Engineer: The target is a YbjN domain-containing protein from Selenomonas.

Target sequence: MPKKSKGVESNEKALKFQEFLMENNIDVFSTESVEDDYSTVIFRSRIEAKGQILPMAILIDTSIFTVIRTQIITGITEEKRSSLKDYLNELNTQYKIFKYYLRDDGTVYLDICLPFVDETFDSKMIQLMLSVLVQHLEAVYEDIMAHIWHKEK

Starting minibinder sequence: MESPEERLKRIIREFAERNGVDAEKLIEAVMGEKRKEALKRFAKYAKKRGKKGTALLIDLLNQLQKLRKTDPELFEYAKSQLKK

Here is the predicted structure of the unmutated complex.
């Protein structure tokens, strides 16, 4: 169906988040407005866990979903995929809000998806979840890397 | 000597000119007494011209964010206007 937006969609949530960043003197993000049907805005930064600097992005569009996406590791070889997928599945069963996944290009991501309906968009909730994300990675990052690069024996 | 109000309006007018949008509507959306109504009017105005009004505002706010280090007085004034 060729039903595209009848006009330019307004992304008021992304504007609220930008205003929140400015209000709170948070200047660690670069911001990109994407020319797409959902008026996506990408807020890019990095997080640090266990001495590692990990790319992270907050994706806000006109849907009810906001995504915090962290790149955990790249370069996973084909021979390691099966064991890693089993391990990621185990991680996913232990936590309520974390979604670990391995893409075909060998990159592991960790997503947090936050639903905001109607006027419930809450920039403070995003900030809180970033803190939760950092605490989580401080607790598990070394075990993830040990699984990927070391043999248990 | 320009007040922070006059300096902010000048920045917004220059931005509006570069982006082909109405400066006074944009000033109302950033600094107006009824910002939420002005935001809706600006978004509707921009939509009729085939533009994403909120994307333009986000770009403007990114420009203003850079003032934090180069003109902190103006930056604090701008923040005070956004709290309306």
């Amino acid at each position: 169906m060729p039903k595209k937006s009848k006009g330019v969609e307004s992304n008021e949530k992304a504007l609220k988040f930008q205003e929140f960043l400015m209000e709170n003197n948070i200047d660690v993000f670069s911001t990109e407005s994407v020319e797409d049907d959902y008026s996506t805005v990408i807020f890019r930064s990095r997080i640090e866990a266990k001495g590692q600097i990990l790319p992270m992005a907050i994706l806000i569009d006109t849907s009810i979903f906001t995504v915090i996406r962290t790149q955990i590791i790249t370069g996973i070889t084909e021979e390691k995929r099966s064991s890693l997928k089993d391990y990621l599945n185990e991680l996913n069963t232990q936590y309520k809000i974390f979604k670990y996944y391995l893409r075909d290009d060998g990159t592991v991501y960790l997503d947090i998806c936050l639903p905001f309906v109607d006027e419930t968009f809450d920039s403070k909730m995003i900030q809180l979840m970033l803190s939760v994300l950092v605490q989580h990675l401080e607790a598990v990052y070394e075990d993830i890397m040990a699984h990927i690069w070391h043999k248990e024996k | 000597m320009e007040s922070p109000e006059e300096r902010l309006k000048r920045i917004i007018r220059e931005f509006a000119e570069r982006n082909g949008v109405d400066a006074e509507k944009l000033i109302e959306a950033v600094m107006g007494e009824k910002r939420k109504e002005a935001l809706k009017r600006f978004a509707k105005y921009a939509k009729k011209r085939g533009k994403k009004g909120t994307a333009l505002l986000i770009d403007l706010l990114n420009q203003l964010q850079k003032l934090r280090k180069t003109d902190p007085e103006l930056f604090e004034y701008a923040k005070s206007q956004l709290k309306k």

Analyst: All structures and binding outcomes here are computed predictions, not laboratory measurements.

Engineer: The first trial is Arg35Phe. In the binder's helix 3, Arg35 forms a salt bridge with target Glu19. How does the variant stack up against the starting design, our reference?

Analyst: Behind it in predicted binding. Phenylalanine rests against Glu19 but cannot pair with its charge, which probably explains the drop. Binder Lys52 also loses contact with target Val8.

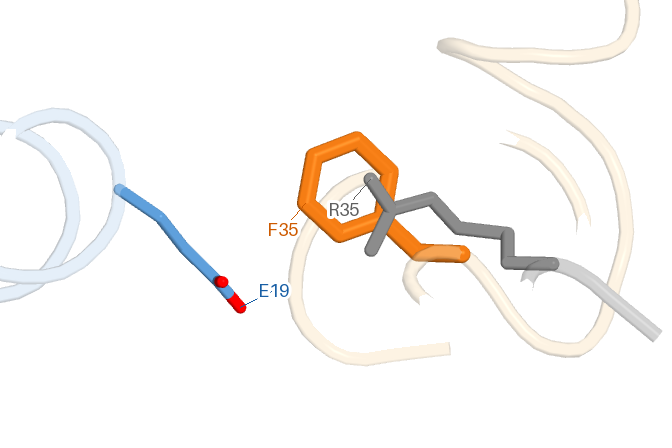
Arg35Phe beside target Glu19, with the old side chain gray, the new one orange and the target residue blue. Here and below, any dashes link polar atoms that lie close in one sampled model; the text goes by what most predictions agree on, which may be fewer bonds.

Engineer: Lys51Glu reverses the charge of a binder loop residue that only grazes target Val8. Is binding tighter, looser or the same?

Analyst: About the same, as modelled, so the reference stays. Glutamate also just grazes Val8, suggesting that charge matters little at this peripheral spot.

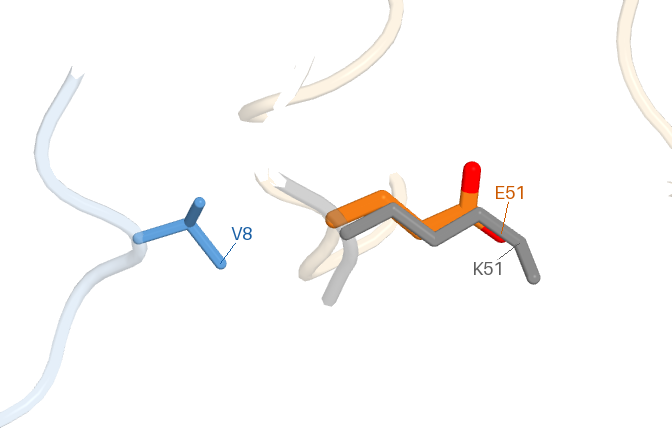
Lys51Glu with target Val8.

Engineer: In the binder's helix 4, Asn62 brushes target Gln18 and Thr31. Would you tag Asn62Lys better, worse or a tie?

Analyst: Better in the predictions, and it becomes the reference. Lysine lies against Thr31 and hydrogen-bonds to its backbone, so its greater length probably helps it reach that strand. Binder Thr54, Leu64 and Gln65 also gain contacts with target Leu15, Met22 and Gln18, respectively.

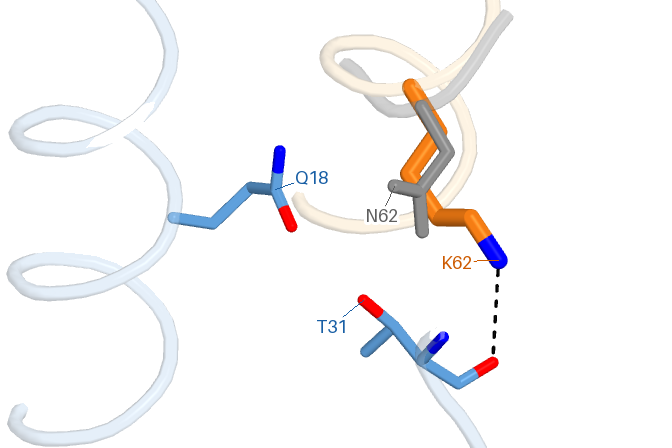
Asn62Lys with target Gln18 and Thr31.

Engineer: Ile58Trp + Arg68Ala changes helix 4 twice. Binder Ile58 sits against target Ala14, Leu15, Gln18 and Val41, while binder Arg68 hydrogen-bonds to target Asn25's backbone and pairs with Asp27. Where does this stand against the reference?

Analyst: Far behind it in predicted binding. The binder has no reliable placement, so new contacts cannot be read. Tryptophan may be too bulky, and alanine cannot make arginine's polar bonds, but neither swap can be blamed individually.

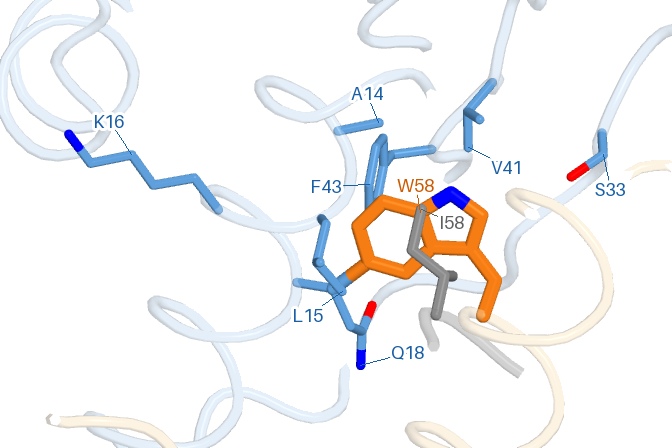
Ile58Trp with target residues including Ala14, Leu15, Gln18 and Val41.

Engineer: Binder Leu57, also in helix 4, leans on target Leu15. What is the verdict on Leu57His?

Analyst: Looser binding is predicted. Histidine still meets Leu15, but its polar ring is probably a poorer partner for that hydrophobic side chain. Binder Thr54 also loses touch with target Glu12.

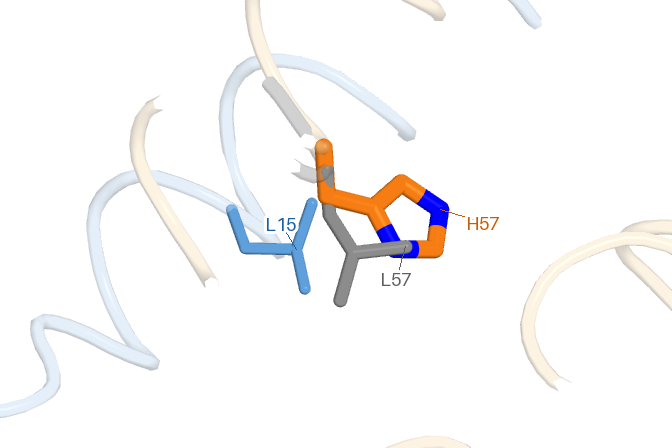
Leu57His with target Leu15.

Engineer: One helical turn along, binder Leu61 contacts target Gln18, Glu19 and Met22. Which tag fits Leu61Tyr?

Analyst: Better, by prediction, so it joins Asn62Lys in the reference. Tyrosine keeps those partners and adds target Leu15, and its broad ring likely covers more of the target helix. Elsewhere, binder Leu39, Lys52 and Leu82 pick up target Leu15, Ser39 and Glu19, respectively.

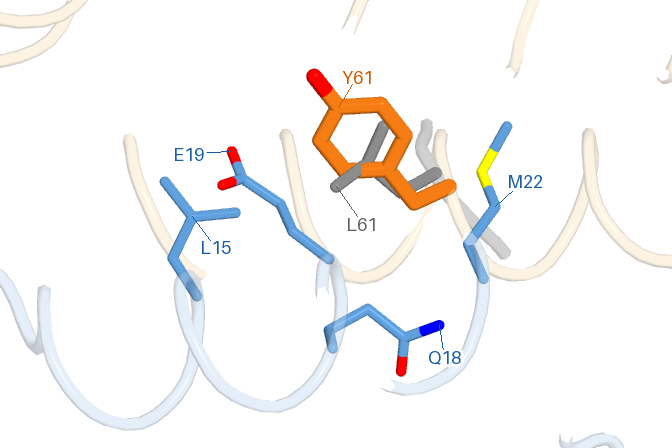
Leu61Tyr with target Leu15, Gln18, Glu19 and Met22.

Engineer: Arg68Glu replaces the binder arginine that bonds to target Asn25's backbone and pairs with Asp27. How does it compare with the reference?

Analyst: It falls behind in the predictions. Glutamate still touches Asn25, but loses both bonds and puts a negative charge near Asp27. Repulsion is a likely cost, despite a new hydrogen bond from binder Gln65 to the backbone of target Leu21.

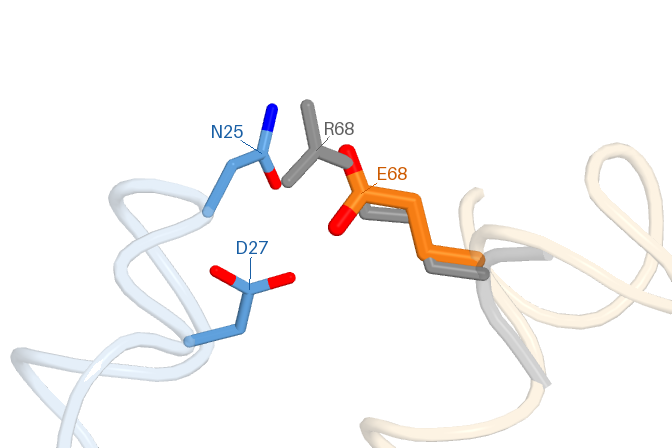
Arg68Glu with target Asn25 and Asp27.

Engineer: In helix 5, binder Leu82 nestles against target Glu19, Met22 and Glu23. Is Leu82Phe tighter, looser or the same?

Analyst: Much looser, as computed. The ring keeps the same partners and binder Tyr61 gains a hydrogen bond to Glu19, yet binder Lys52 loses target Val8, Val34 and Ser39. The larger side chain may shift how the binder sits, though the contacts don't fully explain so large a drop.

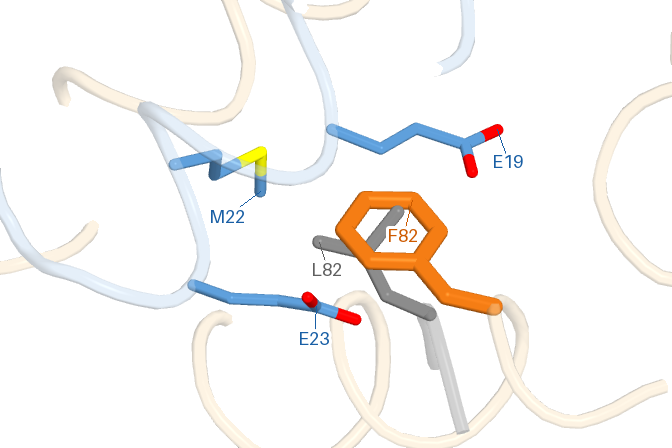
Leu82Phe with target Glu19, Met22 and Glu23.

Engineer: Leu82Lys puts a positive charge where that leucine meets target Glu19, Met22 and Glu23. Better, worse or a tie?

Analyst: Far worse in predicted binding. Lysine forms salt bridges with both glutamates but leaves Met22, as does binder Leu64. Binder Leu39 and Tyr61 also lose packing with target Leu15 and Gln18, respectively. A well-fitting nonpolar side chain seems to matter more here than charge pairing.

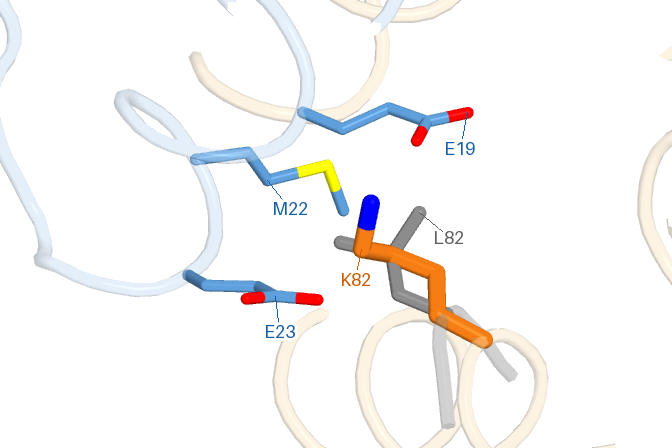
Leu82Lys with target Glu19, Met22 and Glu23.

Engineer: Binder Lys47, in helix 3, lies against Gly7 and Val8 in a target loop. How does Lys47Met stack up?

Analyst: Far behind the reference, as modelled. Methionine only skims Val8, and binder Lys52 loses target Val8, Val34 and Ser39. Binder Lys40 and Tyr61 gain interactions with target Glu12 and Glu19, respectively, without making up the difference. Lysine may help hold the target loop against the binder.

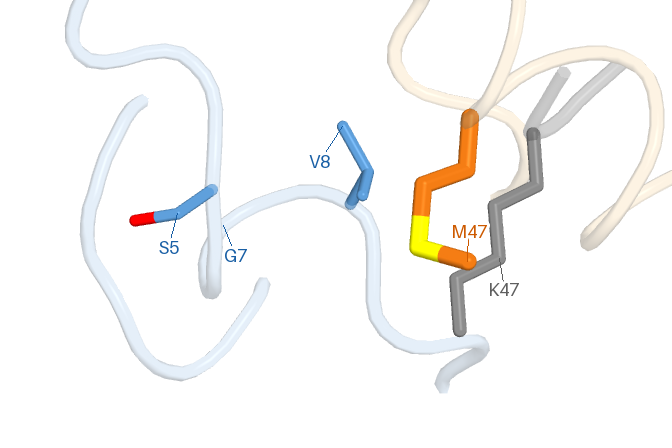
Lys47Met with target Ser5, Gly7 and Val8.

Engineer: Binder Ala43, in the same helix, scarcely reaches target Ser10. Your verdict on Ala43Thr?

Analyst: Much the same predicted binding, so alanine stays. Threonine hardly reaches Ser10 either, and its extra hydroxyl and methyl groups apparently have little to engage.

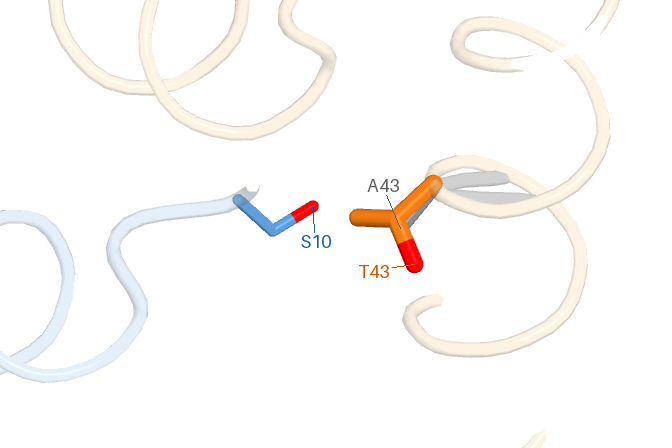
Ala43Thr with target Ser10.

Engineer: Gly50, in a binder loop, has only glancing contact with target Val8. How would you tag Gly50Ile?

Analyst: Worse, by prediction. Isoleucine finds no lasting target contact, and binder Lys40, Lys52 and Tyr61 show the same gains and losses as with Lys47Met. Glycine may allow a loop shape that a branched residue resists.

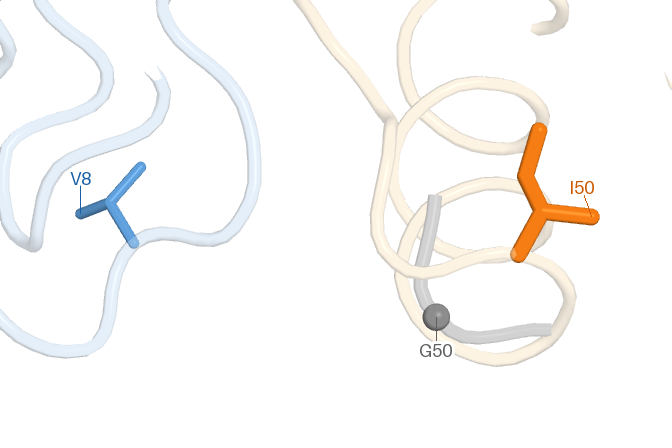
Gly50Ile with target Val8.

Engineer: Leu82Tyr returns to the binder leucine that touches target Glu19, Met22 and Glu23. Is it ahead of the reference, behind or level?

Analyst: Far behind in the predictions. Tyrosine keeps those partners and hydrogen-bonds to both glutamates' backbones. However, binder Thr54 loses target Glu12 and Leu15, and binder Leu64 loses Met22. Together with phenylalanine and lysine, this suggests the site favors both leucine's size and its nonpolar character.

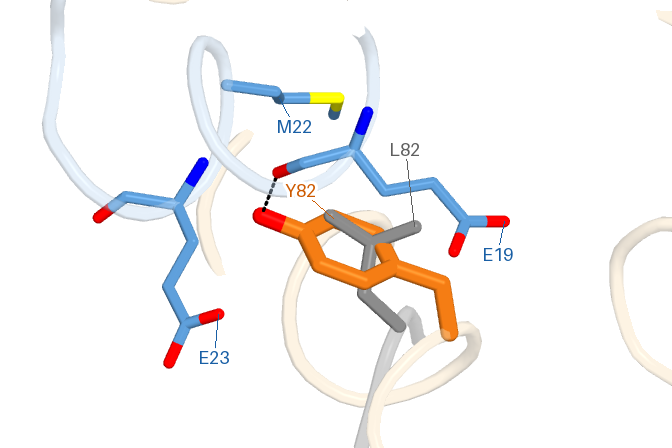
Leu82Tyr with target Glu19, Met22 and Glu23.

Engineer: Binder Tyr61 spans target Leu15, Gln18, Glu19 and Met22. Does Tyr61Met make binding tighter, looser or the same?

Analyst: Much looser, as computed. Methionine retains only Gln18. A slim, flexible chain probably cannot cover this surface as the ring does, and even the original branched leucine reached more of it.

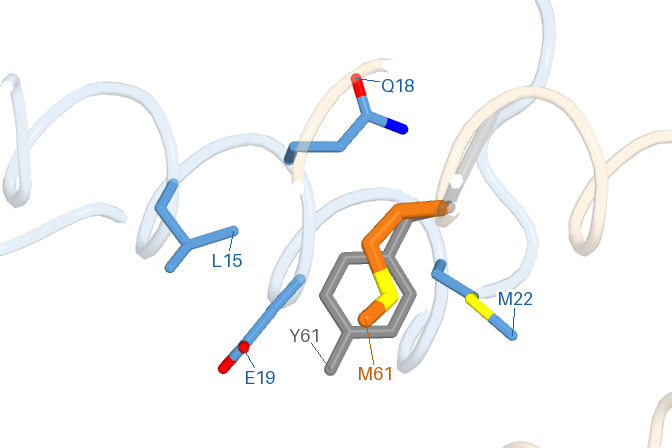
Tyr61Met with target Leu15, Gln18, Glu19 and Met22.

Engineer: Take Thr54Val + Lys62Ser, both in helix 4. Binder Thr54 touches target Ser10, Asn11, Glu12 and Leu15 and hydrogen-bonds to Asn11's backbone, while binder Lys62 bonds to target Thr31's backbone. Which tag applies?

Analyst: A predicted tie, leaving the reference unchanged. Valine keeps Ser10 and Leu15, serine merely brushes target Gln18 and Thr31, and both backbone bonds disappear. Binder Gln65 gains target Asp27, while binder Lys47 and Lys52 lose loop contacts. The contacts don't explain why these losses cost so little.

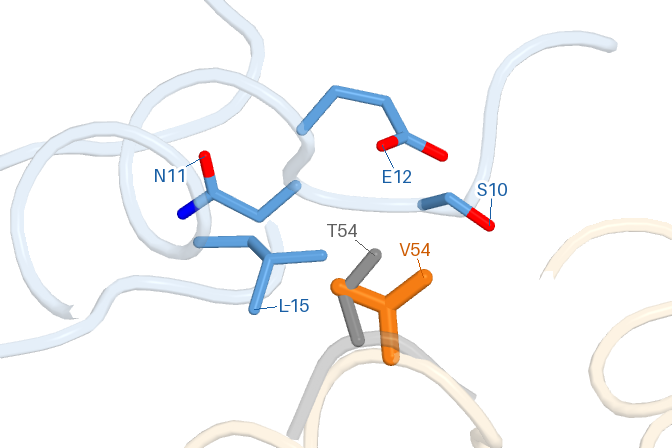
Thr54Val with target Ser10, Asn11, Glu12 and Leu15.

Engineer: Thr54Ser + Ala55Asp changes that same threonine, with its bond to target Asn11, and its binder neighbor, which hardly touches target Ser33. How does the pair compare with the reference?

Analyst: Ahead of it in predicted binding, so both swaps are carried forward. Serine keeps the Asn11 bond and hydrogen-bonds to target Ser10 through both side chain and backbone, while aspartate bonds to Ser33. Binder Lys47 gains a salt bridge with target Glu9, though binder Arg68 loses its bridge to target Asp27 and binder Leu39 leaves target Leu15. The new polar bonds probably help, but neither swap can take sole credit.

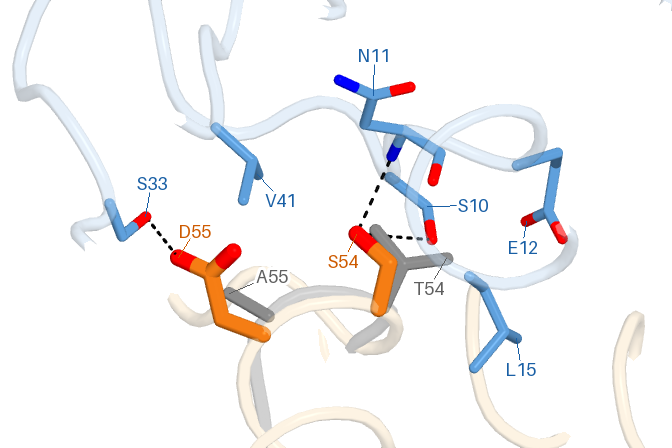
Thr54Ser + Ala55Asp with target residues including Ser10, Asn11 and Ser33.

Engineer: Binder Arg68 now rests on target Asn25 and bonds to its backbone. What is the verdict on Arg68Ile?

Analyst: About the same, as modelled, and arginine stays. Isoleucine touches Asn25 without the hydrogen bond. With the Asp27 salt bridge already absent, a neutral side chain seems sufficient, whereas glutamate earlier brought like charges together.

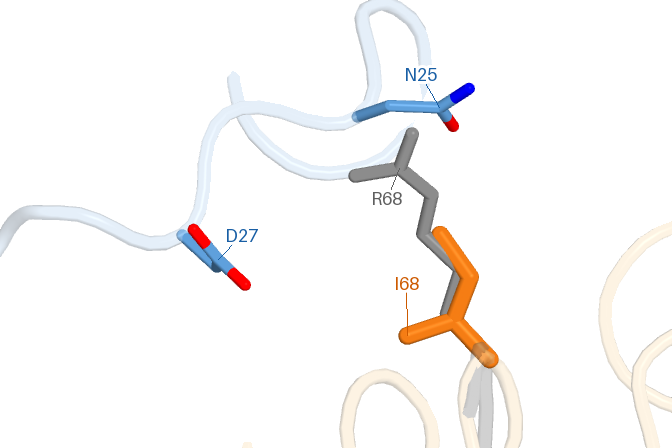
Arg68Ile with target Asn25 and Asp27.

Engineer: In helix 4, binder Gln65 contacts target Met22 and hydrogen-bonds to Gln18 and the backbone of Ile26. Is Gln65Trp better, worse or a tie?

Analyst: Worse in the predictions. Tryptophan spreads over target Met22, Asn25, Ile26 and Asp27 but makes neither hydrogen bond. Binder Arg68 regains Asp27 while losing Asn25, and binder Lys62 loses a backbone bond to target Phe29. The added surface probably cannot repay the lost polar bonds.

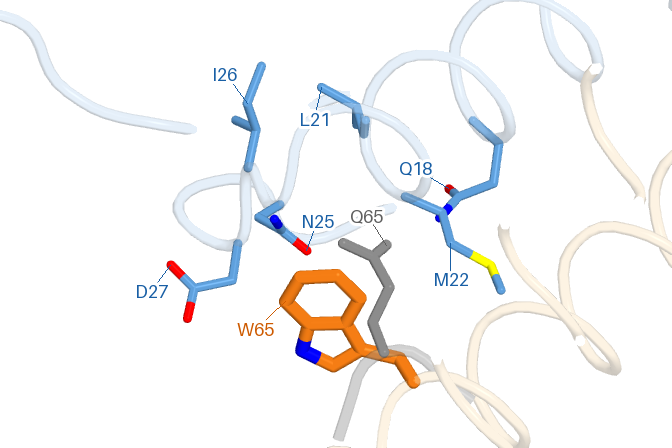
Gln65Trp with target Gln18, Leu21, Met22, Asn25, Ile26 and Asp27.

Engineer: Which design comes out best overall?

Analyst: The one carrying Thr54Ser + Ala55Asp + Leu61Tyr + Asn62Lys. Its predicted binding is far better than the starting design's, and its interface is modelled with confidence.

Final sequence: MESPEERLKRIIREFAERNGVDAEKLIEAVMGEKRKEALKRFAKYAKKRGKKGSDLLIDLYKQLQKLRKTDPELFEYAKSQLKK

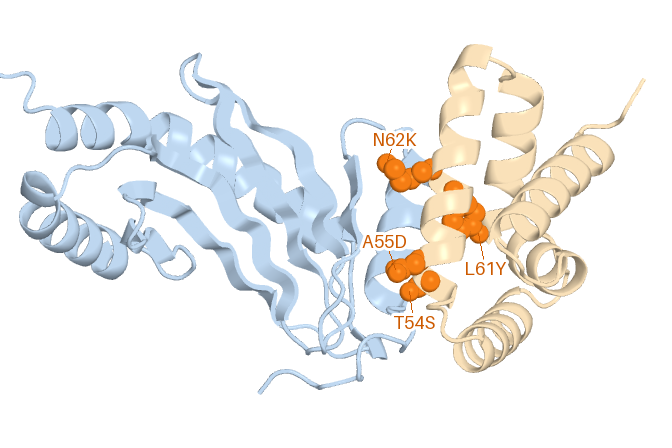
The final complex, with the target pale blue, the binder pale orange and the side chains that differ from the start as orange spheres.

Engineer: So what does this target want from a binder?

Analyst: The predictions favor a closely fitted, largely nonpolar face against the target helix that carries Leu15 and Met22. Binder Leu57 and Ile58 cover Leu15, while Leu64, Phe75, Lys79 and Leu82 gather around Met22. A tyrosine at binder position 61 spans both patches, and position 82 does best with leucine among the residues tried.

Around that face, they favor polar binder side chains that reach specific target partners: Arg35 to Glu19, Lys47 to the loop at Val8 and Glu9, Lys62 to the backbone around Phe29 and Thr31, and Gln65 to Gln18 and Ile26. Binder Ser54 and Asp55 are favored as a pair, bonding to target Ser10, Asn11 and Ser33. Binder positions 43 and 51 tolerate the swaps tried, and 68 accepts isoleucine.

On the binder, the predictions argue against aromatic rings or lysine at 82, methionine at 47 or 61, histidine at 57, phenylalanine at 35, tryptophan at 65, negative charge at 68, isoleucine in place of Gly50, and Ile58Trp + Arg68Ala. Extra bonds at one position are not enough, since the rest of the interface also has to keep its fit.